# Side-chain replacements in a minibinder for a polyketide cyclase

The target is a polyketide cyclase from Cytophagales, possibly a single domain of it.

Target sequence: METIDLKDRQISLERTFNVSAELMWEAWKNPDHLSQWWGPNGFATTIHKMDLKEGGEWLLTMHGPDGTNYPNRSVFTEVIPMKRIAYQHFNPDFLSEVDFQSDGETTTLIWTMTFKTADLLQAVLKAHNAAEGLKQNGERLQNYLTDKLIQS

Starting binder: SYLDGLSPEEREIVEGVLIFTAVFFKDKLLLSSSSSAGGVRLEISDDNGVITVRVSDDKDTLTLRRAVTRALYEAIVEAVEEMLQ

Structure prediction before any mutation:
Amino acid sequence: METIDLKDRQISLERTFNVSAELMWEAWKNPDHLSQWWGPNGFATTIHKMDLKEGGEWLLTMHGPDGTNYPNRSVFTEVIPMKRIAYQHFNPDFLSEVDFQSDGETTTLIWTMTFKTADLLQAVLKAHNAAEGLKQNGERLQNYLTDKLIQS
Amino acid sequence: SYLDGLSPEEREIVEGVLIFTAVFFKDKLLLSSSSSAGGVRLEISDDNGVITVRVSDDKDTLTLRRAVTRALYEAIVEAVEEMLQ
Repeated sequence: METIDLKDRQISLERTFNVSAELMWEAWKNPDHLSQWWGPNGFATTIHKMDLKEGGEWLLTMHGPDGTNYPNRSVFTEVIPMKRIAYQHFNPDFLSEVDFQSDGETTTLIWTMTFKTADLLQAVLKAHNAAEGLKQNGERLQNYLTDKLIQS
Repeated sequence: SYLDGLSPEEREIVEGVLIFTAVFFKDKLLLSSSSSAGGVRLEISDDNGVITVRVSDDKDTLTLRRAVTRALYEAIVEAVEEMLQ
């Protein structure tokens, strides 16, 4: 049994933020911050559990603009402070990898979703344009960093 | 046309790539190994049967990668070019 390069079912976002690695990390590690920016436009997020360590469980509910609730379950597969967060999402199944690269004053985030199958990638593109959702989530993070975390 | 000889499944794959690129859509994007239109840059390449579609503006770069046949790669390039017309 052999698989083709795992980089063949991916959507990724790269964006540079004018914040330090420490501030960016705070926005990700603290569930009170993360819940304020997580998800596409119009969604609100409630975090039920976030055990931010390898093997830790991450349970949340995304509340859609129409009132529909979407429970989410993930398991963190790698956590390196200020450098990397990876988690396995379930239903739909994808691996999410977030790399943080900092020069001290800015942080570049590289956020990659690798879908279990090519059919799943195709489905999320057609159903909800997962790339647009990822771009929106990056913009919400930018706005949160600018408006709430830096200003507070 | 780029649809000639494609299965229904292959046509769906082309459509998915068009949906992906539409996140940054402007009136026109020029397709090549590297192109730019209205502040949006588009690159499409094939590396050993894996297409990479990279679209960026002044803030974000989005990348889509998936396995494709050579024929499907060429159909995707033509489809994106026609979308930009």

Every structure and binding outcome here is a computed prediction, and nothing has been measured.

## Round 1: isoleucine 19 to valine, phenylalanine 24 to lysine, leucine 64 to valine

The starting binder is our first reference. In its first helix, Ile19 rests on the target's Lys126 and Asn129, with a backbone hydrogen bond to the latter, and Phe24 lies against target Lys135. Leu64, in its third strand, meets target Leu121 and Leu125. Do these replacements strengthen or weaken the complex?

Prediction: They weaken it.

Val19 only grazes target Leu125, Val64 loses target Leu121, and Lys24 brings a positive charge beside target Lys135. Lost packing and repulsion may both contribute. The reference stays.

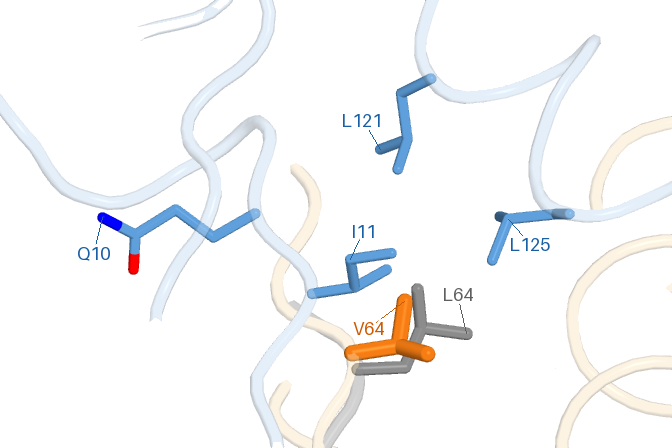
Leucine 64 to valine near target Leu121 and Leu125, with the old side chain gray, the new one orange and target residues blue. Here and below, any dashes link polar atoms that lie close in one sampled model; some don't hold up in repeat predictions, and the text doesn't count them.

## Round 2: serine 32 to asparagine, isoleucine 51 to alanine, arginine 66 to valine

The binder's Ser32, in a loop, and Ile51, in strand 2, have no lasting target contact. Arg66, in strand 3, leans on target Leu121 and hydrogen-bonds to Gln122. Is this variant a weaker or stronger partner?

Prediction: Stronger, it appears.

Asn32 and Ala51 make no steady contact either, and Val66 just brushes target Asp8, Leu121 and Gln122. Binder Ile13 and Glu15 gain packing against target Gln122 and Lys126, respectively. Valine's preference for strands might help, but no replacement can be credited alone. All three enter the new reference.

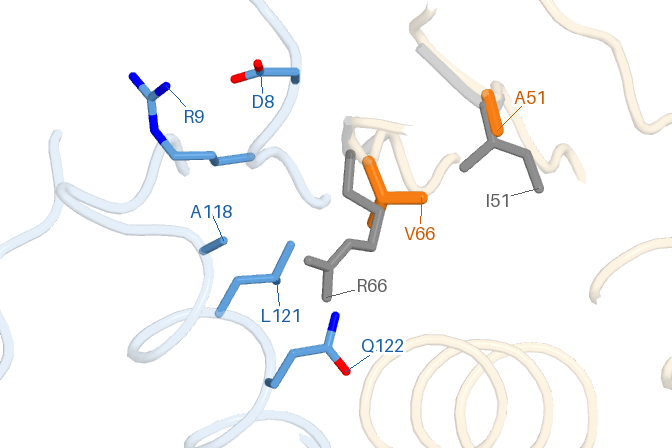
Arginine 66 to valine and isoleucine 51 to alanine, with target Asp8, Leu121 and Gln122.

## Round 3: threonine 61 to lysine, leucine 62 to histidine, threonine 63 to tyrosine

In binder strand 3, Thr61 and Thr63 pair backbone to backbone with target Glu14 and Ser12, while Leu62 touches target Leu13 and Lys135. Suppose these replacements were present. Would the binder be poorer?

Prediction: Yes, far poorer.

The variant has no reliable modelled position on the target. Changing three consecutive side chains may disrupt the strand pairing. We keep the reference.

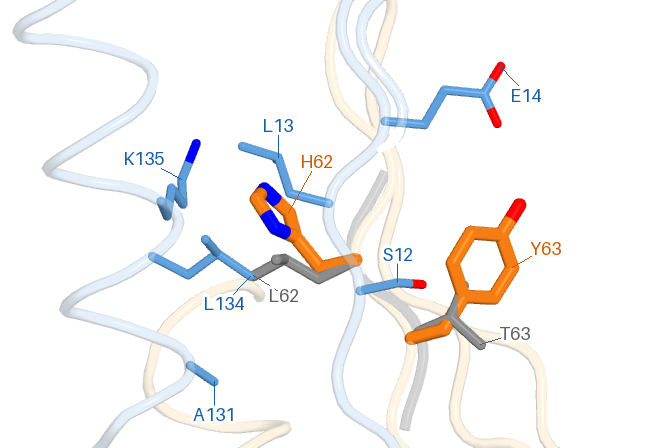
Threonine 63 to tyrosine and leucine 62 to histidine, overlaid on the earlier pose beside target Ser12, Leu13 and Glu14.

## Round 4: leucine 30 to glutamate

Binder Leu30, in helix 1, has no steady partner on the target. Does glutamate here leave affinity intact?

Prediction: Yes, affinity is essentially intact.

Glu30 also stays clear of the target, which probably explains why the charge is tolerated. It is not adopted.

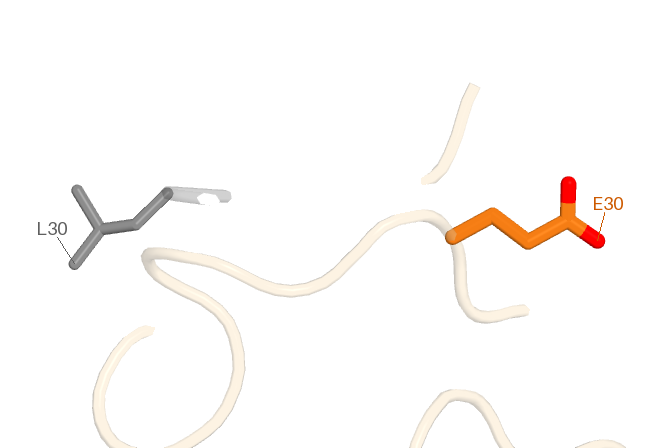
Leucine 30 to glutamate, with the old binder overlaid on the new pose and no target residue close enough to draw.

## Round 5: glutamate 12 to proline, phenylalanine 20 to leucine, leucine 64 to lysine

In binder helix 1, Glu12 forms a salt bridge and a backbone hydrogen bond with target Lys126, and Phe20 sits on target Ala131. The strand residue Leu64 meets target Leu121 and Leu125. Should we expect binding to stay intact or change?

Prediction: It changes, much for the worse.

No convincing complex emerges. Proline removes the charge and can distort a helix, while lysine puts a charge among hydrophobic neighbours. Either could be responsible, as could the smaller Leu20. The reference stands.

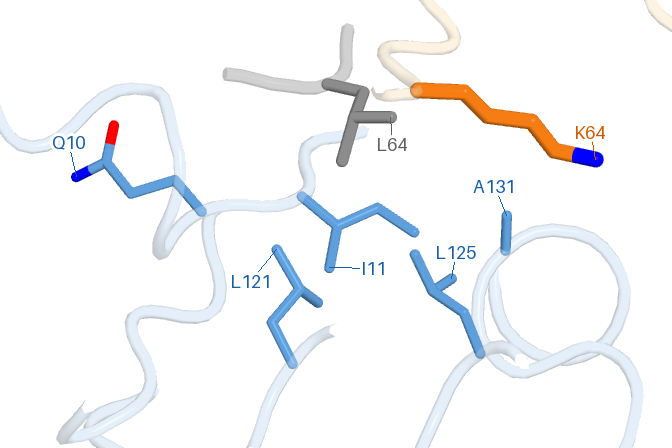
Leucine 64 to lysine near target Ile11, Leu121 and Leu125.

## Round 6: glutamate 15 to methionine

Glu15, in binder helix 1, lies against target Lys126 and forms a salt bridge with it. After this replacement, does the binder bind more or less avidly?

Prediction: Less avidly, it seems.

Met15 holds no steady contact. Being neutral, it cannot supply the salt bridge, which likely accounts for the loss. Glu15 stays.

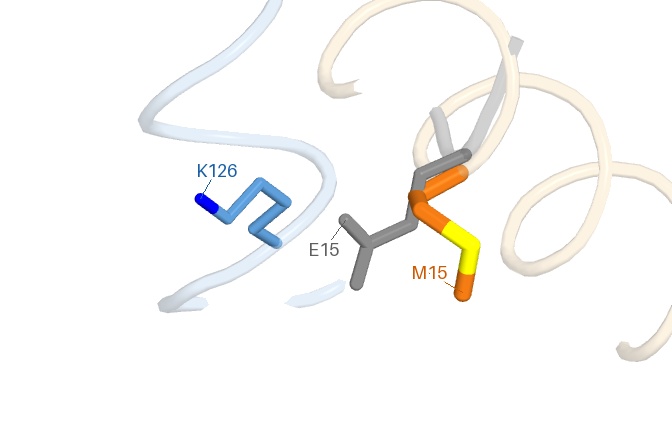
Glutamate 15 to methionine beside target Lys126.

## Round 7: leucine 62 to tyrosine

Leu62, in binder strand 3, touches target Leu13 and Lys135. Does tyrosine strengthen or weaken the complex?

Prediction: It weakens it.

Tyr62 keeps both neighbours, but binder Asp57 loses its salt bridge to target Lys135, and binder Lys59 and Glu15 lose packing on target Arg15 and Lys126. The large, polar-tipped ring may fit poorly and shift its surroundings. Leu62 stays.

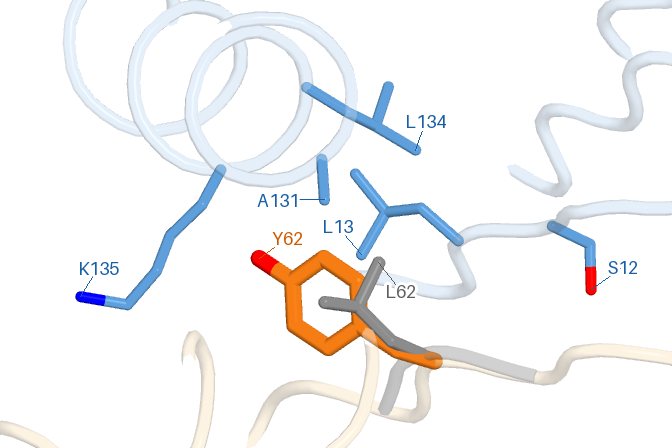
Leucine 62 to tyrosine near target Leu13, Leu134 and Lys135.

## Round 8: asparagine 48 to aspartate

Asn48 sits in a binder loop without lasting target contact. Is the aspartate variant a weaker or stronger partner?

Prediction: Apparently neither.

Asp48 is similar in shape and finds no partner either, so its charge presumably matters little. The reference is unchanged.

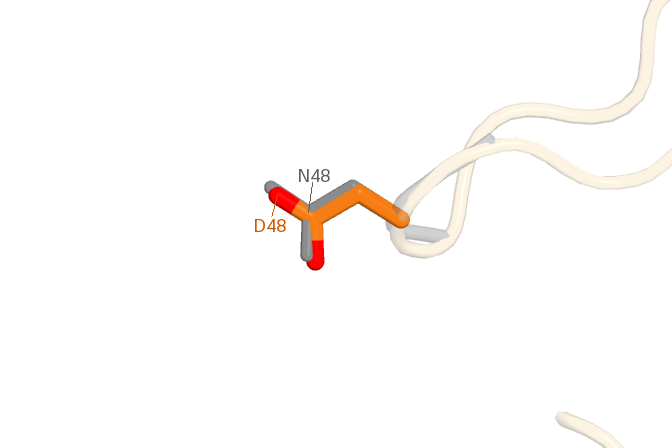
Asparagine 48 to aspartate, with no target residue near enough to show.

## Round 9: phenylalanine 20 to isoleucine, leucine 62 to tyrosine, threonine 63 to leucine

The binder's helical Phe20 covers target Ala131. In strand 3, Leu62 meets target Leu13 and Lys135, and Thr63 pairs with the backbone of target Ser12. With these replacements, would the binder be poorer?

Prediction: Yes, much poorer.

The binder cannot be placed with confidence. Tyr62 alone costs less, so Ile20, Leu63 or the combination probably adds damage. None is retained.

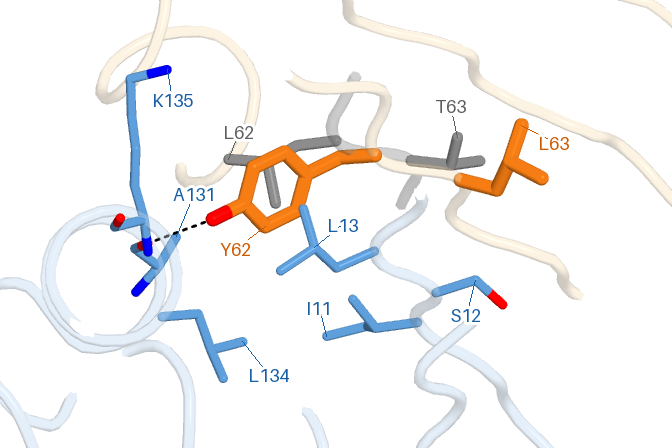
Leucine 62 to tyrosine and threonine 63 to leucine near target Ser12, Leu13 and Lys135.

## Round 10: glutamate 9 to aspartate

Glu9, in binder helix 1, lies near the similarly charged target Asp119. Does shortening it leave affinity intact?

Prediction: Yes, affinity holds about steady.

Asp9 no longer comes close to that residue, suggesting that the repulsion costs little anyway. Glu9 remains.

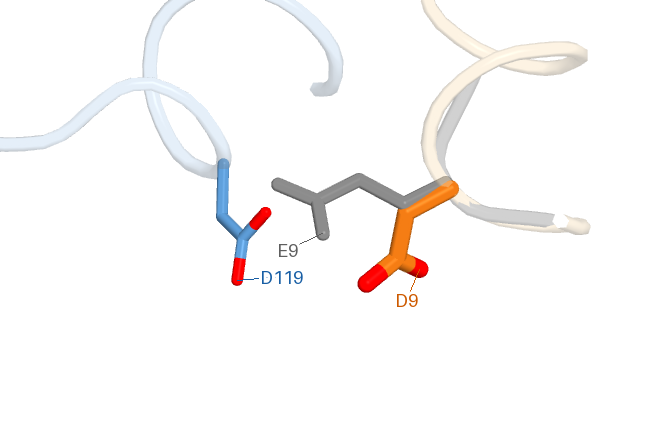
Glutamate 9 to aspartate with target Asp119.

## Round 11: leucine 62 to aspartate

We return to binder Leu62, in strand 3 beside target Leu13 and Lys135. Should we expect aspartate to preserve binding or change it?

Prediction: Change it, greatly for the worse.

No dependable arrangement is found, despite the nearby lysine. Aspartate is poor in strands and costly to shield from water. Taken with Tyr62, this suggests a need for a medium-sized hydrophobic side chain. We keep leucine.

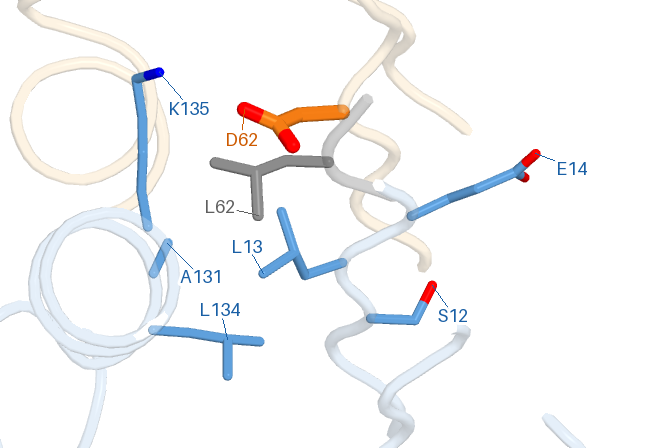
Leucine 62 to aspartate, overlaid on the earlier pose near target Leu13, Leu134 and Lys135.

## Round 12: isoleucine 13 to threonine

Ile13, in binder helix 1, rests against target Gln122. With threonine there, does the binder bind more or less avidly?

Prediction: More avidly, it seems.

Thr13 hydrogen-bonds to that glutamine, and binder Phe20 gains target Ile11, Ala130 and Leu134, although binder Glu15, Lys59 and Leu62 lose some packing. A hydroxyl suits glutamine's polar amide and may let the helix settle more snugly. This becomes the reference.

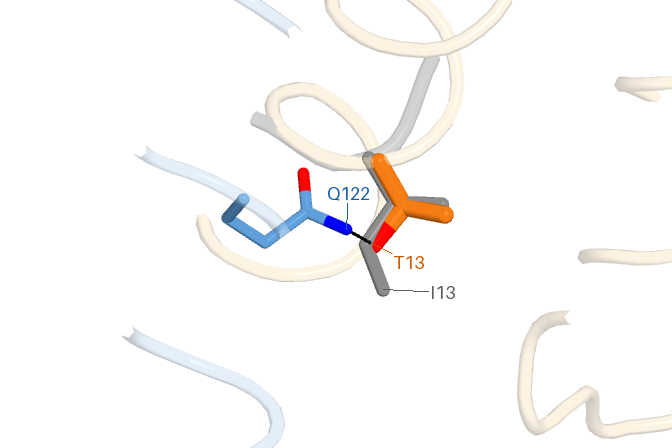
Isoleucine 13 to threonine beside target Gln122.

## Round 13: glutamate 15 to aspartate, phenylalanine 20 to asparagine, lysine 26 to arginine

All three lie in binder helix 1. Glu15 now only skims target Lys126, Phe20 nestles among target Ile11, Leu125, Ala130, Ala131 and Leu134, and Lys26 forms a salt bridge with target Glu132. Do the replacements strengthen or weaken the complex?

Prediction: They weaken it.

Asp15 has no steady contact, and Arg26 preserves the bridge. Asn20 hydrogen-bonds to the target backbone at Leu125, Ala130 and Ala131 but loses Ile11 and Leu134. Those bonds may not repay the ring's packing, though Asn20 is not tested alone. The reference holds.

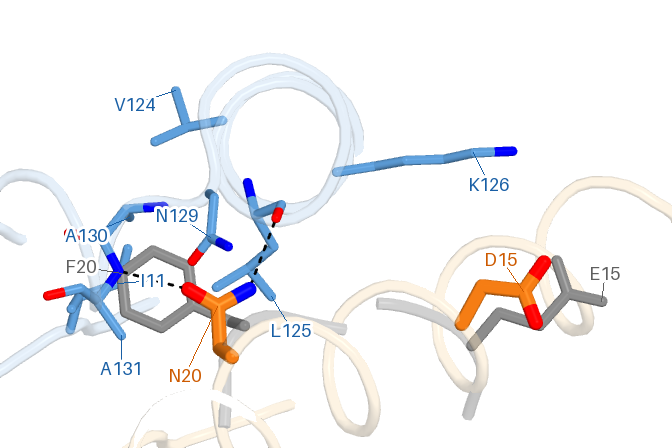
Phenylalanine 20 to asparagine and glutamate 15 to aspartate, with target Leu125, Lys126, Ala130 and Ala131.

## Round 14: leucine 64 to isoleucine

Leu64, in binder strand 3, now contacts target Ile11 and Leu125. Is the isoleucine variant a weaker or stronger partner?

Prediction: Neither, it appears.

Ile64 loses target Ile11 but keeps Leu125, and that hydrophobic contact seems sufficient. Leu64 stays.

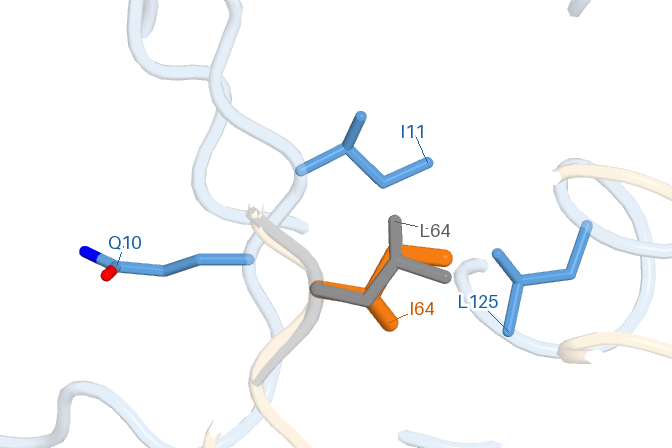
Leucine 64 to isoleucine near target Ile11 and Leu125.

## Round 15: phenylalanine 20 to leucine, arginine 54 to tyrosine, threonine 63 to proline

Binder Phe20 fills the hydrophobic patch around target Leu125 and Leu134. Arg54, in strand 2, has no steady target contact, and Thr63, in strand 3, pairs with target Ser12. Would these replacements make a poorer binder?

Prediction: Yes, a far poorer one.

Modelling yields no trustworthy complex. Proline lacks the backbone NH used in strand pairing, making it a natural suspect, but Leu20 and Tyr54 may contribute. All are discarded.

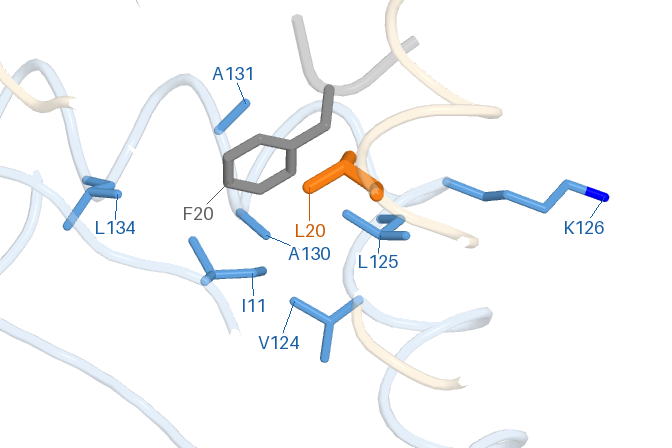
Phenylalanine 20 to leucine, overlaid on the earlier pose among target Ile11, Leu125, Ala131 and Leu134.

## Round 16: aspartate 60 to arginine

Asp60, in the loop before binder strand 3, touches target Leu13, forms salt bridges with Arg15 and Lys135, and lies near Glu139. Does arginine leave affinity intact?

Prediction: No, affinity drops steeply.

The variant finds no secure placement. Reversing the charge probably turns both bridges into repulsions, outweighing any attraction to target Glu139. Asp60 remains.

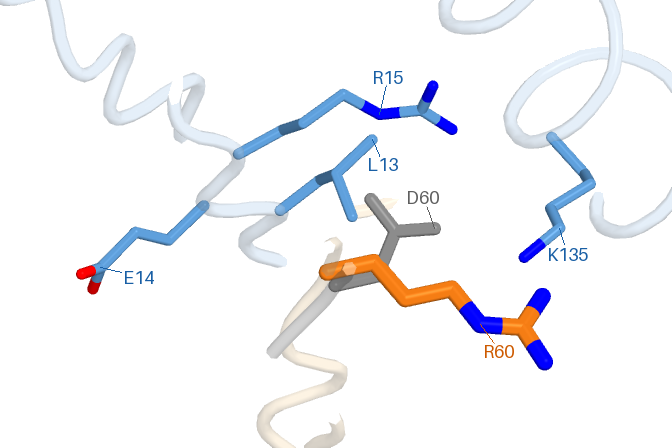
Aspartate 60 to arginine, overlaid on the earlier pose near target Arg15 and Lys135.

## Round 17: phenylalanine 24 to glutamate

Phe24, in binder helix 1, lies against target Leu13, Leu134 and Lys135. Should we expect glutamate to leave binding intact or change it?

Prediction: Change it, for the worse.

Glu24 gains a salt bridge with target Lys135 but loses both leucines. Binder Thr13 also loses its hydrogen bond, and Phe20 some packing. Since the Lys24 variant also fares worse, hydrophobic bulk seems to matter more here than charge. We keep Phe24.

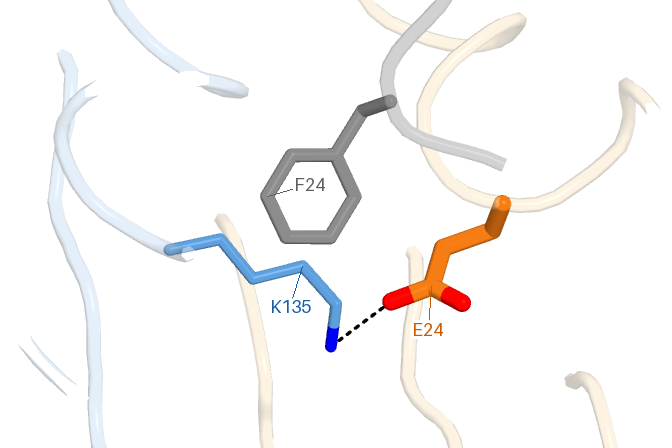
Phenylalanine 24 to glutamate beside target Lys135, with the old binder overlaid on the new pose.

## Round 18: leucine 64 to phenylalanine

Again we take the binder's strand residue Leu64, against target Ile11 and Leu125. With phenylalanine, does the binder bind more or less avidly?

Prediction: Apparently neither; binding looks unchanged.

Like Ile64, Phe64 keeps only target Leu125. The site seems to accept several hydrophobic shapes without rewarding extra size. The reference stays.

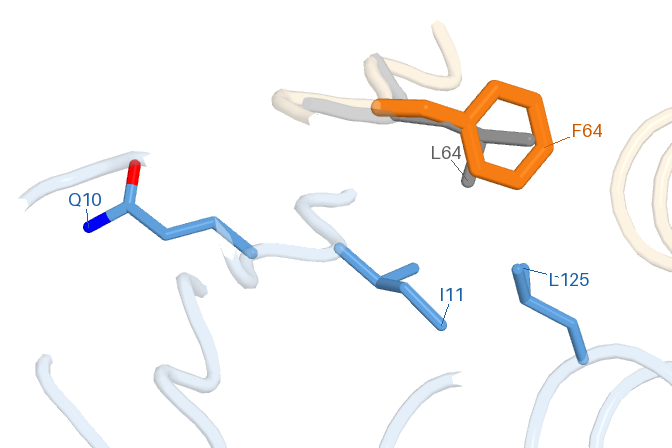
Leucine 64 to phenylalanine near target Ile11 and Leu125.

## Round 19: glutamate 12 to serine, lysine 26 to tyrosine, valine 66 to threonine

In binder helix 1, Glu12 and Lys26 form salt bridges with target Lys126 and Glu132, respectively. Val66, in strand 3, grazes target Asp8, Leu121 and Leu125. Do these replacements strengthen or weaken the complex?

Prediction: They weaken it.

Ser12 makes only a hydrogen bond to target Lys126, Tyr26 has no steady partner, and Thr66 remains marginal. Binder Thr13 and Phe20 lose contacts too. The missing bridges are a plausible cause, though the effects cannot be separated. The reference stands.

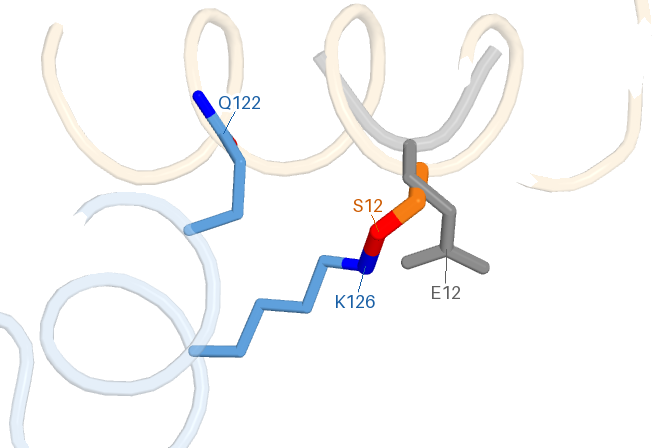
Glutamate 12 to serine near target Gln122 and Lys126.

## The resulting design

The best design is that of round 12, carrying Thr13, Asn32, Ala51 and Val66. Its interface is modelled with confidence, and it is predicted to bind far better than the start.

Final binder: SYLDGLSPEERETVEGVLIFTAVFFKDKLLLNSSSSAGGVRLEISDDNGVATVRVSDDKDTLTLRVAVTRALYEAIVEAVEEMLQ

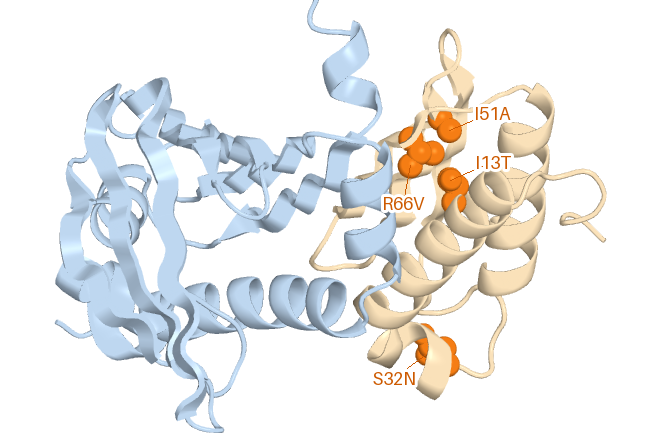
The whole final complex, with the target pale blue, the binder pale orange and side chains that differ from the start as orange spheres.

## What this target wants

The predictions favor a binder that pairs a strand with the target's Asp8 to Glu14 stretch, through the backbones of binder Thr61, Thr63, Arg65 and Ala67. Within that strand, position 62 does best as leucine, while position 64 accepts leucine, isoleucine or phenylalanine.

Alongside, the predictions favor a helix that lays aromatic Phe20 and Phe24 on the target's hydrophobic surface, flanked by Ile19 and Val23, with a small polar Thr13 facing target Gln122. Around the rim they favor complementary charges: binder Asp60 for target Arg15 and Lys135, binder Glu12 and Glu15 near target Lys126, and binder Lys26 for target Glu132. The support for Phe20, Glu12 and Lys26 comes from contacts and combined replacements only.

They weigh against a positive charge at binder position 60, aspartate or tyrosine at 62, and trading the ring at 24 for a salt bridge. Proline in the helix or paired strand and lysine at 64 also look risky, though none is tested alone.